# Fitting a minibinder to a geranylgeranyl diphosphate synthase

The surface covered by the binder was largely helical and hydrophobic, with charged residues around its margins. It belonged to the target, a type I geranylgeranyl diphosphate synthase from Streptomycetaceae. All structures and binding effects described here were computed, and none were measured.

Target sequence: MVHNLSLLYDDVFDGDTVRRHRTAAWQVFGPSSAARSADALMLTAFDVLSDTDGPNGPVVREASAALLDVLIQLAVGESLDLVFEGRTQVALAECLEMVSGKTASLFACACRLGALYGGAGPAAIDQWAAFGHDLGMAFQLVDDLLGIWGDPTLTGKPVFNDLQNRKMSVPVVAALTSATPAGNELARRYSRPGSDTAGLARLVEEAGGRRWTSDRAAQHATAARDRLHRLTAVPAALEDLEALCTVVVRRVH

Starting design, a 64-residue minibinder: MDDDDDDDDDLFFFLLFIAVGLAVIFAIYSEESDDDDDDDEREARFPRRVLRAFISYLERQQPR

The binder's first helix lay against target residues including Y9, F107, W128 and F139, while its second ran past target D240, L244 and V247. A script chose the edits, and each mutant was compared with the working design, the best one up to that point. Residues are the binder's unless assigned to the target.

## 1. V24H + V50I + L51K

The predicted effect of V24H + V50I + L51K on binding was negative. The mutant could not be placed reliably on the target, so its contacts were unknown. V24 had nestled among target C111, G114, A115 and W128, V50 against target Y9 and F13, and L51 against target D240 and L241. Polar side chains at 24 and 51 may have suited these mostly nonpolar sites poorly. The starting design stayed.

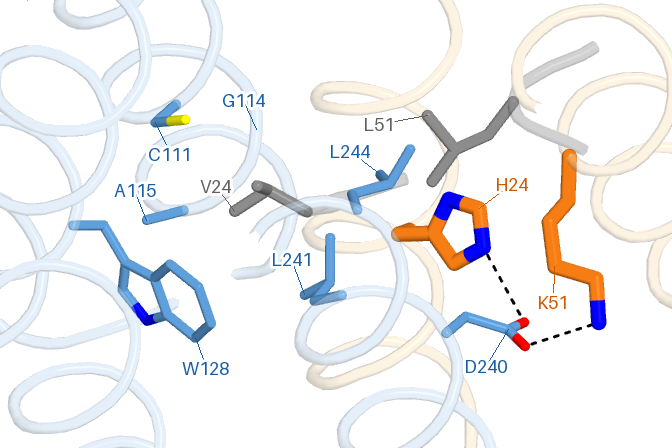
V24H and L51K with target A115, W128, D240 and L241, showing old side chains in gray, new ones in orange and target residues in blue. Only one of the repeated predictions is pictured each time, with dashes for its possible hydrogen bonds; some don't hold up in repeat predictions, and the text doesn't count them.

## 2. D5W + A19M + I25Y

With D5W + A19M + I25Y in place, modelled binding was about the same as for the working design. W5 only grazed target K157, which D5 had rested against, while M19 made firmer contact with target Y9. Y25 gave up target V2 and L5 but reached target G118. Gains and losses may have cancelled, and the edits were dropped.

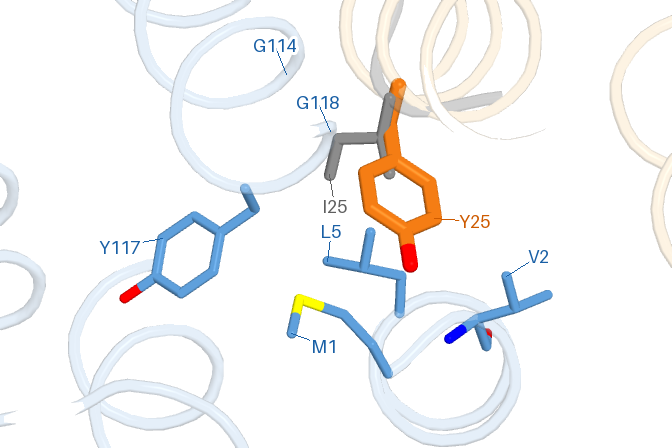
I25Y with target V2, L5, G114, Y117 and G118.

## 3. A23V + A44F + P47Y

Mutant A23V + A44F + P47Y behaved as an improved binder in the prediction. V23 settled against target A237, which alanine had only brushed. F44 reached target V234 and A237 from a previously unengaged position, whereas position 47 had no lasting contact before or after. Better coverage of this hydrophobic patch plausibly outweighed contacts lost elsewhere, though no edit was tested alone. All three entered the working design.

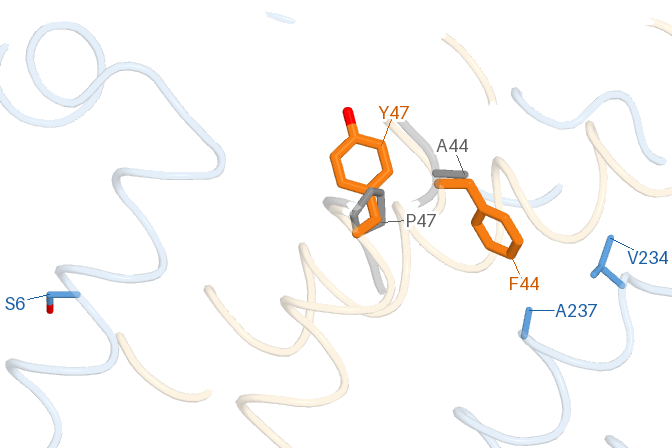
A44F and P47Y with target S6, V234 and A237.

## 4. E59D

E59D moved predicted binding in neither direction. E59 had leaned on target V247, and the shorter aspartate formed a salt bridge with target R250 instead. The exchange appeared to be an even one, so E59 stayed.

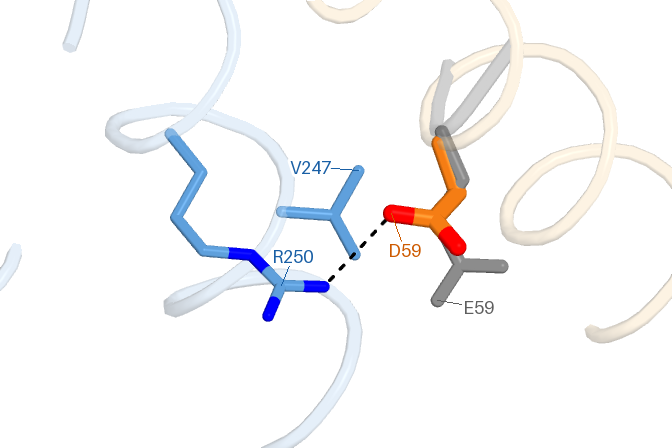
E59D with target V247 and R250.

## 5. D5A

D5A gave a binder predicted to be about as tight as the working design. By now D5 only skimmed target K157 and N161, and alanine made no consistent contact, suggesting there had been little to lose. The edit was not kept.

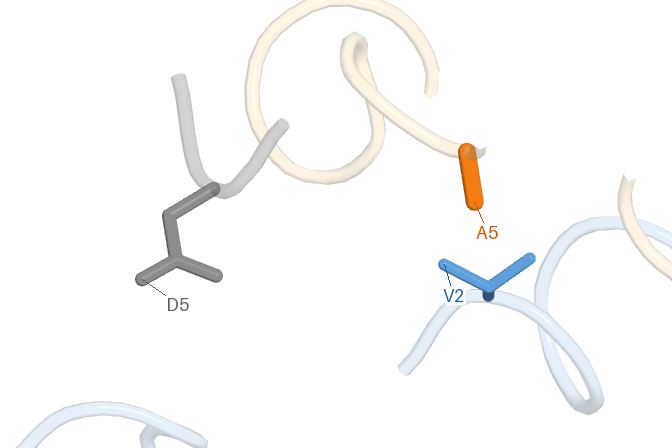
D5A with target V2, the old binder overlaid on the new pose.

## 6. F14V

The computed effect of F14V on binding was neutral. The ring had lain against target L41 and M42; valine lost those contacts, and the binder repositioned. The ring was apparently dispensable, but its removal brought no gain, and F14 remained.

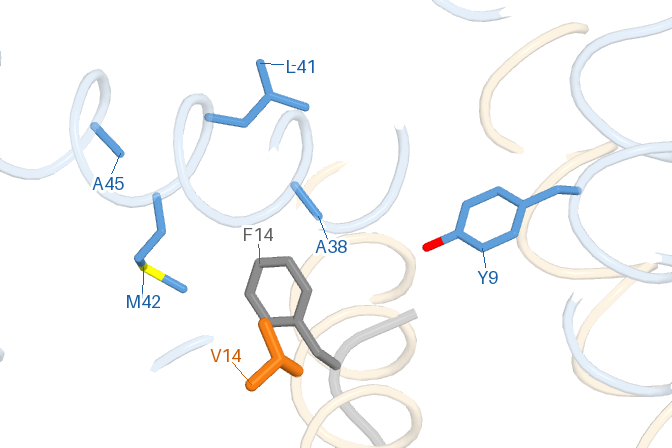
F14V with target A38, L41 and M42.

## 7. V23I

With V23I in place, predicted binding matched that of the working design. Isoleucine kept valine's contact with target A237 and extended to target L241. The site seemed to accept an extra carbon without rewarding it, so V23 was retained.

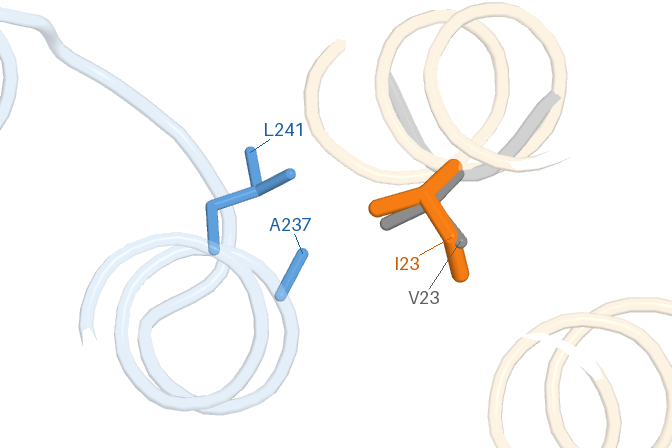
V23I with target A237 and L241.

## 8. Q61H

Mutant Q61H was modelled as equivalent to the working design. Glutamine had made glancing contact with target L154, T155 and R251, while histidine sat more firmly against target L154. This addition at the end of the second helix seemed to count for little and was not adopted.

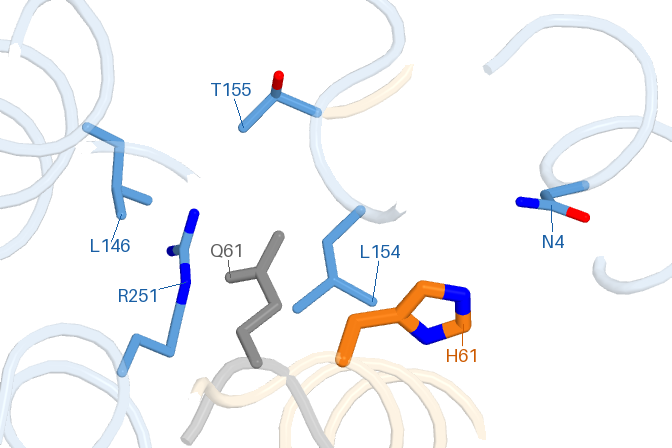
Q61H with target L154, T155 and R251.

## 9. L16F + E31G + Q61F

L16F + E31G + Q61F sent predicted binding downward. F16 touched the same target residues as leucine, F107, F139 and L244. G31 lost glutamate's contacts with target T232 and A233, and F61 gained a hold on target L154 and T155. Crowding at 16 or a helix loosened by glycine could have been responsible, but this mutant could not separate them. It was discarded.

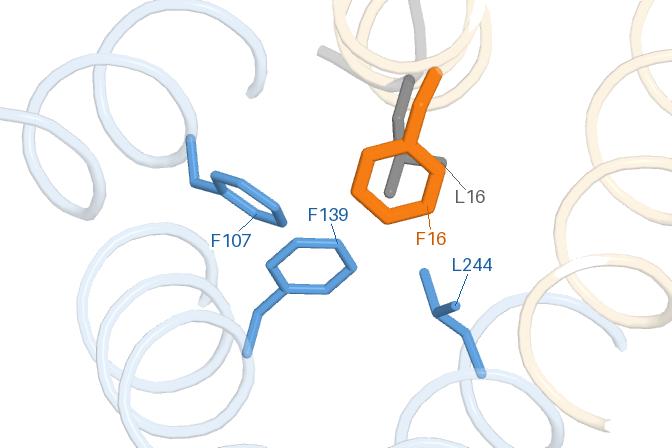
L16F with target F107, F139 and L244.

## 10. L16F

L16F alone gave a looser predicted binder than the working design. Phenylalanine kept target F107 and L244 but lost target F139, and E31 slipped away from target A233. Both mutants carrying F16 had now fared worse, suggesting that branched leucine fitted this pocket better than a larger, rigid ring. L16 stayed.

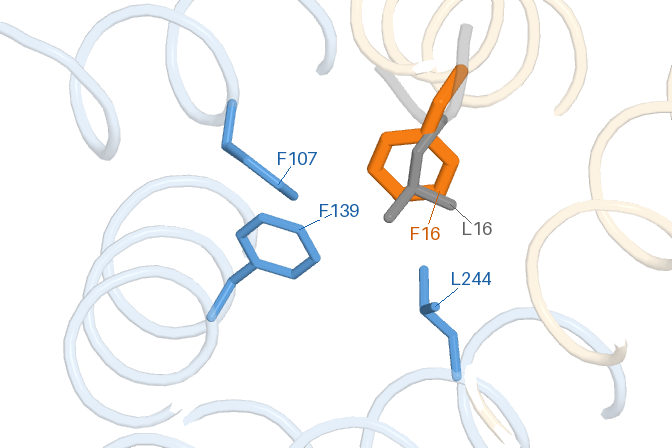
L16F as a single edit, with target F107, F139 and L244.

## 11. A27Y + R48K + I55F

The predicted effect of A27Y + R48K + I55F on binding was strongly negative. No dependable arrangement of the complex emerged. Previously, A27 had made a backbone-to-backbone hydrogen bond with target V234, R48 a salt bridge with target D240, and I55 a nonpolar contact with target L244. Lysine preserved the charge, so bulky rings at close-fitting positions were the likelier, though unproven, cause. None of the edits was kept.

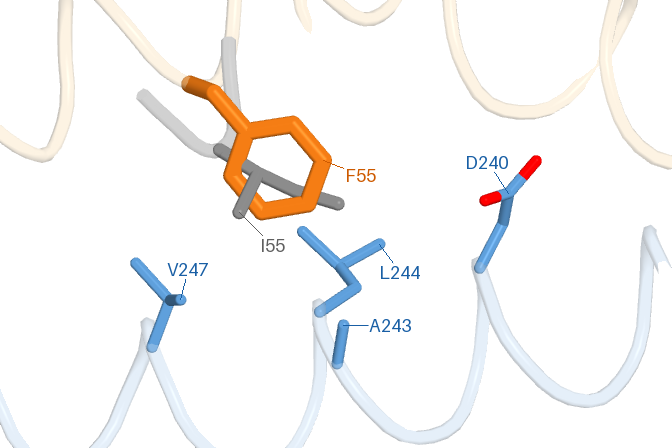
I55F with target D240, A243, L244 and V247.

## 12. E31S

With E31S in place, modelled binding was stronger than for the working design. Serine retained target A233 and released target T232, while the binder resettled and F46 met target V18. A small, uncharged side chain may have allowed a better overall fit, although the local contacts did not explain the gain. E31S was carried forward.

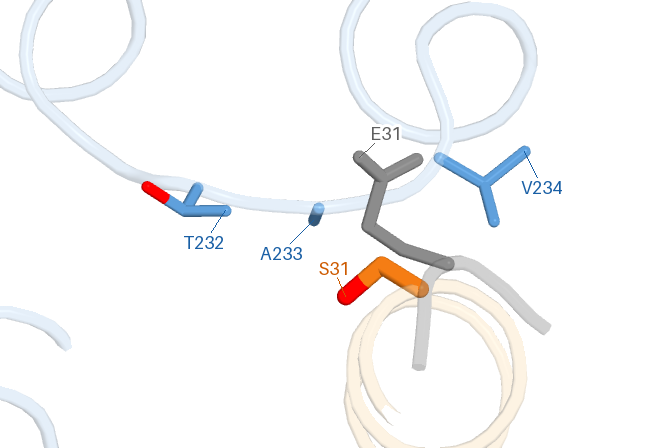
E31S with target T232, A233 and V234.

## 13. F14I + G21E + I25G

Mutant F14I + G21E + I25G behaved as an improved binder in the model. Glycine 21 had scarcely reached the target, but glutamate lay among target L5, Y9, A110 and L113 and hydrogen-bonded to that tyrosine. I14 engaged target S37 and L41, where F14 had lately only brushed target M42. G25 surrendered isoleucine's packing against target G114 and Y117.

The binder moved again, bringing I18 onto target Y9 and F13 and ending a like-charge approach between D9 and target D143. Adding bulk at 21 while removing it a helical turn away may have seated the helix better. The edits joined the working design together, with their separate contributions unknown.

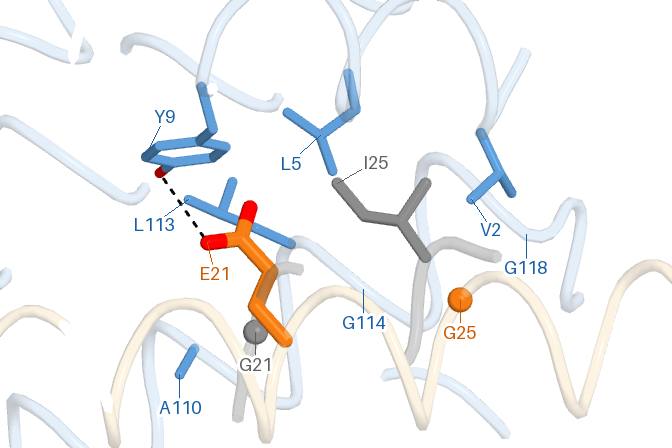
G21E and I25G with target L5, Y9, A110, L113 and G114.

## 14. F44W + Y47S

F44W + Y47S drove predicted binding sharply downward. Tryptophan kept target A237 but lost target V234. Y47 had by this stage come to rest on target F13, and serine could not replace that aromatic contact. E43 also lost its hydrogen bond to target S6. Either edit, or both, may have unsettled the second helix, so F44 and Y47 stayed.

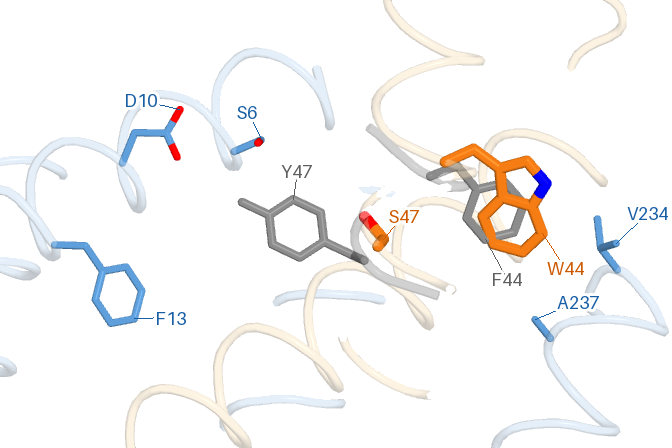
F44W and Y47S with target F13, V234 and A237.

## 15. E21D + S31Q + E32D

E21D + S31Q + E32D gave a binder predicted to be as tight as the working design. D21 kept the hydrogen bond to target Y9 and added one to the backbone of target G114, but lost target L113. Q31 hydrogen-bonded to the backbone at target T232 and A233, and D32 lost an already faint contact. The new bonds may only have repaid the cost of shedding water. The working design was unchanged.

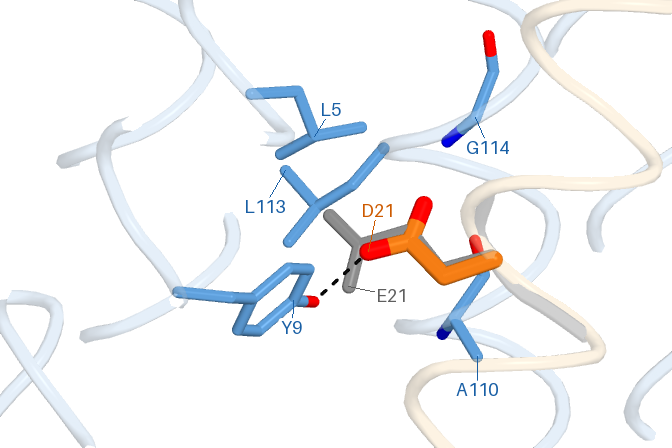
E21D with target L5, Y9, A110, L113 and G114.

## 16. F17I + E43R

The computed effect of F17I + E43R on binding was positive. I17 kept target L106 and gained target F107, giving up target M42, C109 and A110. R43 replaced glutamate's hydrogen bond to target S6 with a salt bridge to target D10 and contact with target H3. Nearby in the first helix, L16 regained target L244. Better charge pairing and a more compact hydrophobic side chain could each have helped, and both edits were kept.

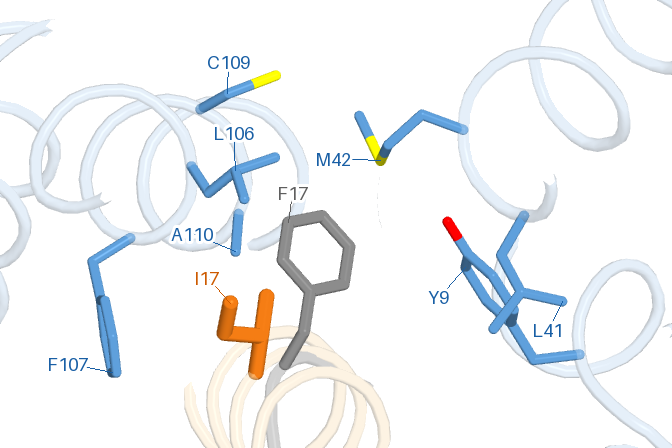
F17I with target M42, L106, F107, C109 and A110.

## What the target wants from a binder

The best design carried F14I + F17I + G21E + A23V + I25G + E31S + E43R + A44F + P47Y. Its predicted binding was far better than that of the starting design, and its interface was modelled with confidence.

Final design: MDDDDDDDDDLFFILLIIAVELVVGFAIYSSESDDDDDDDERRFRFYRRVLRAFISYLERQQPR

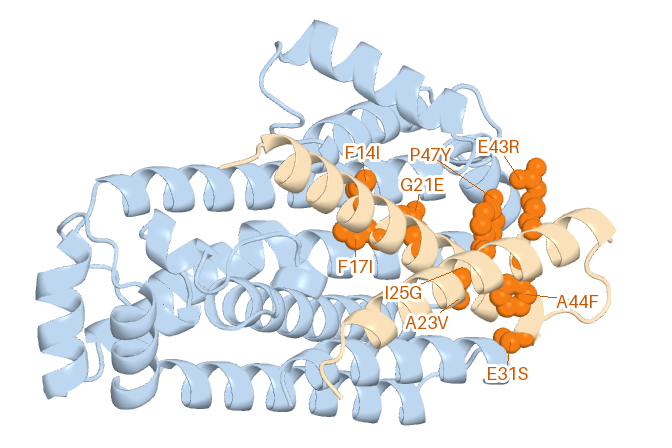
The final complex, with the target in pale blue, the binder in pale orange and side chains that differ from the start as orange spheres.

The predictions favored a hydrophobic first helix, with F13, L16 and I17 covering target F107 and its surroundings, and V24 and I28 against target W128. An acid at 21 beside target Y9 was favored in company with isoleucine at 14 and glycine at 25. Serine improved on glutamate at 31, although glutamine was tolerated in combination.

On the second helix, they favored F44 against target V234 and A237, Y47 against target F13, and aliphatic I55 along target L244 and V247. Arginines complemented the acidic margins, with R43 pairing with target D10, and R48 and R52 with target D240. The edits tried at 5, 59 and 61 brought no benefit.

The clearest thing to avoid was phenylalanine at 16. On evidence from combined edits only, the predictions also argued against polar residues at 24 and 51, large rings at 27 and 55, and enlarging F44 while stripping the ring from 47.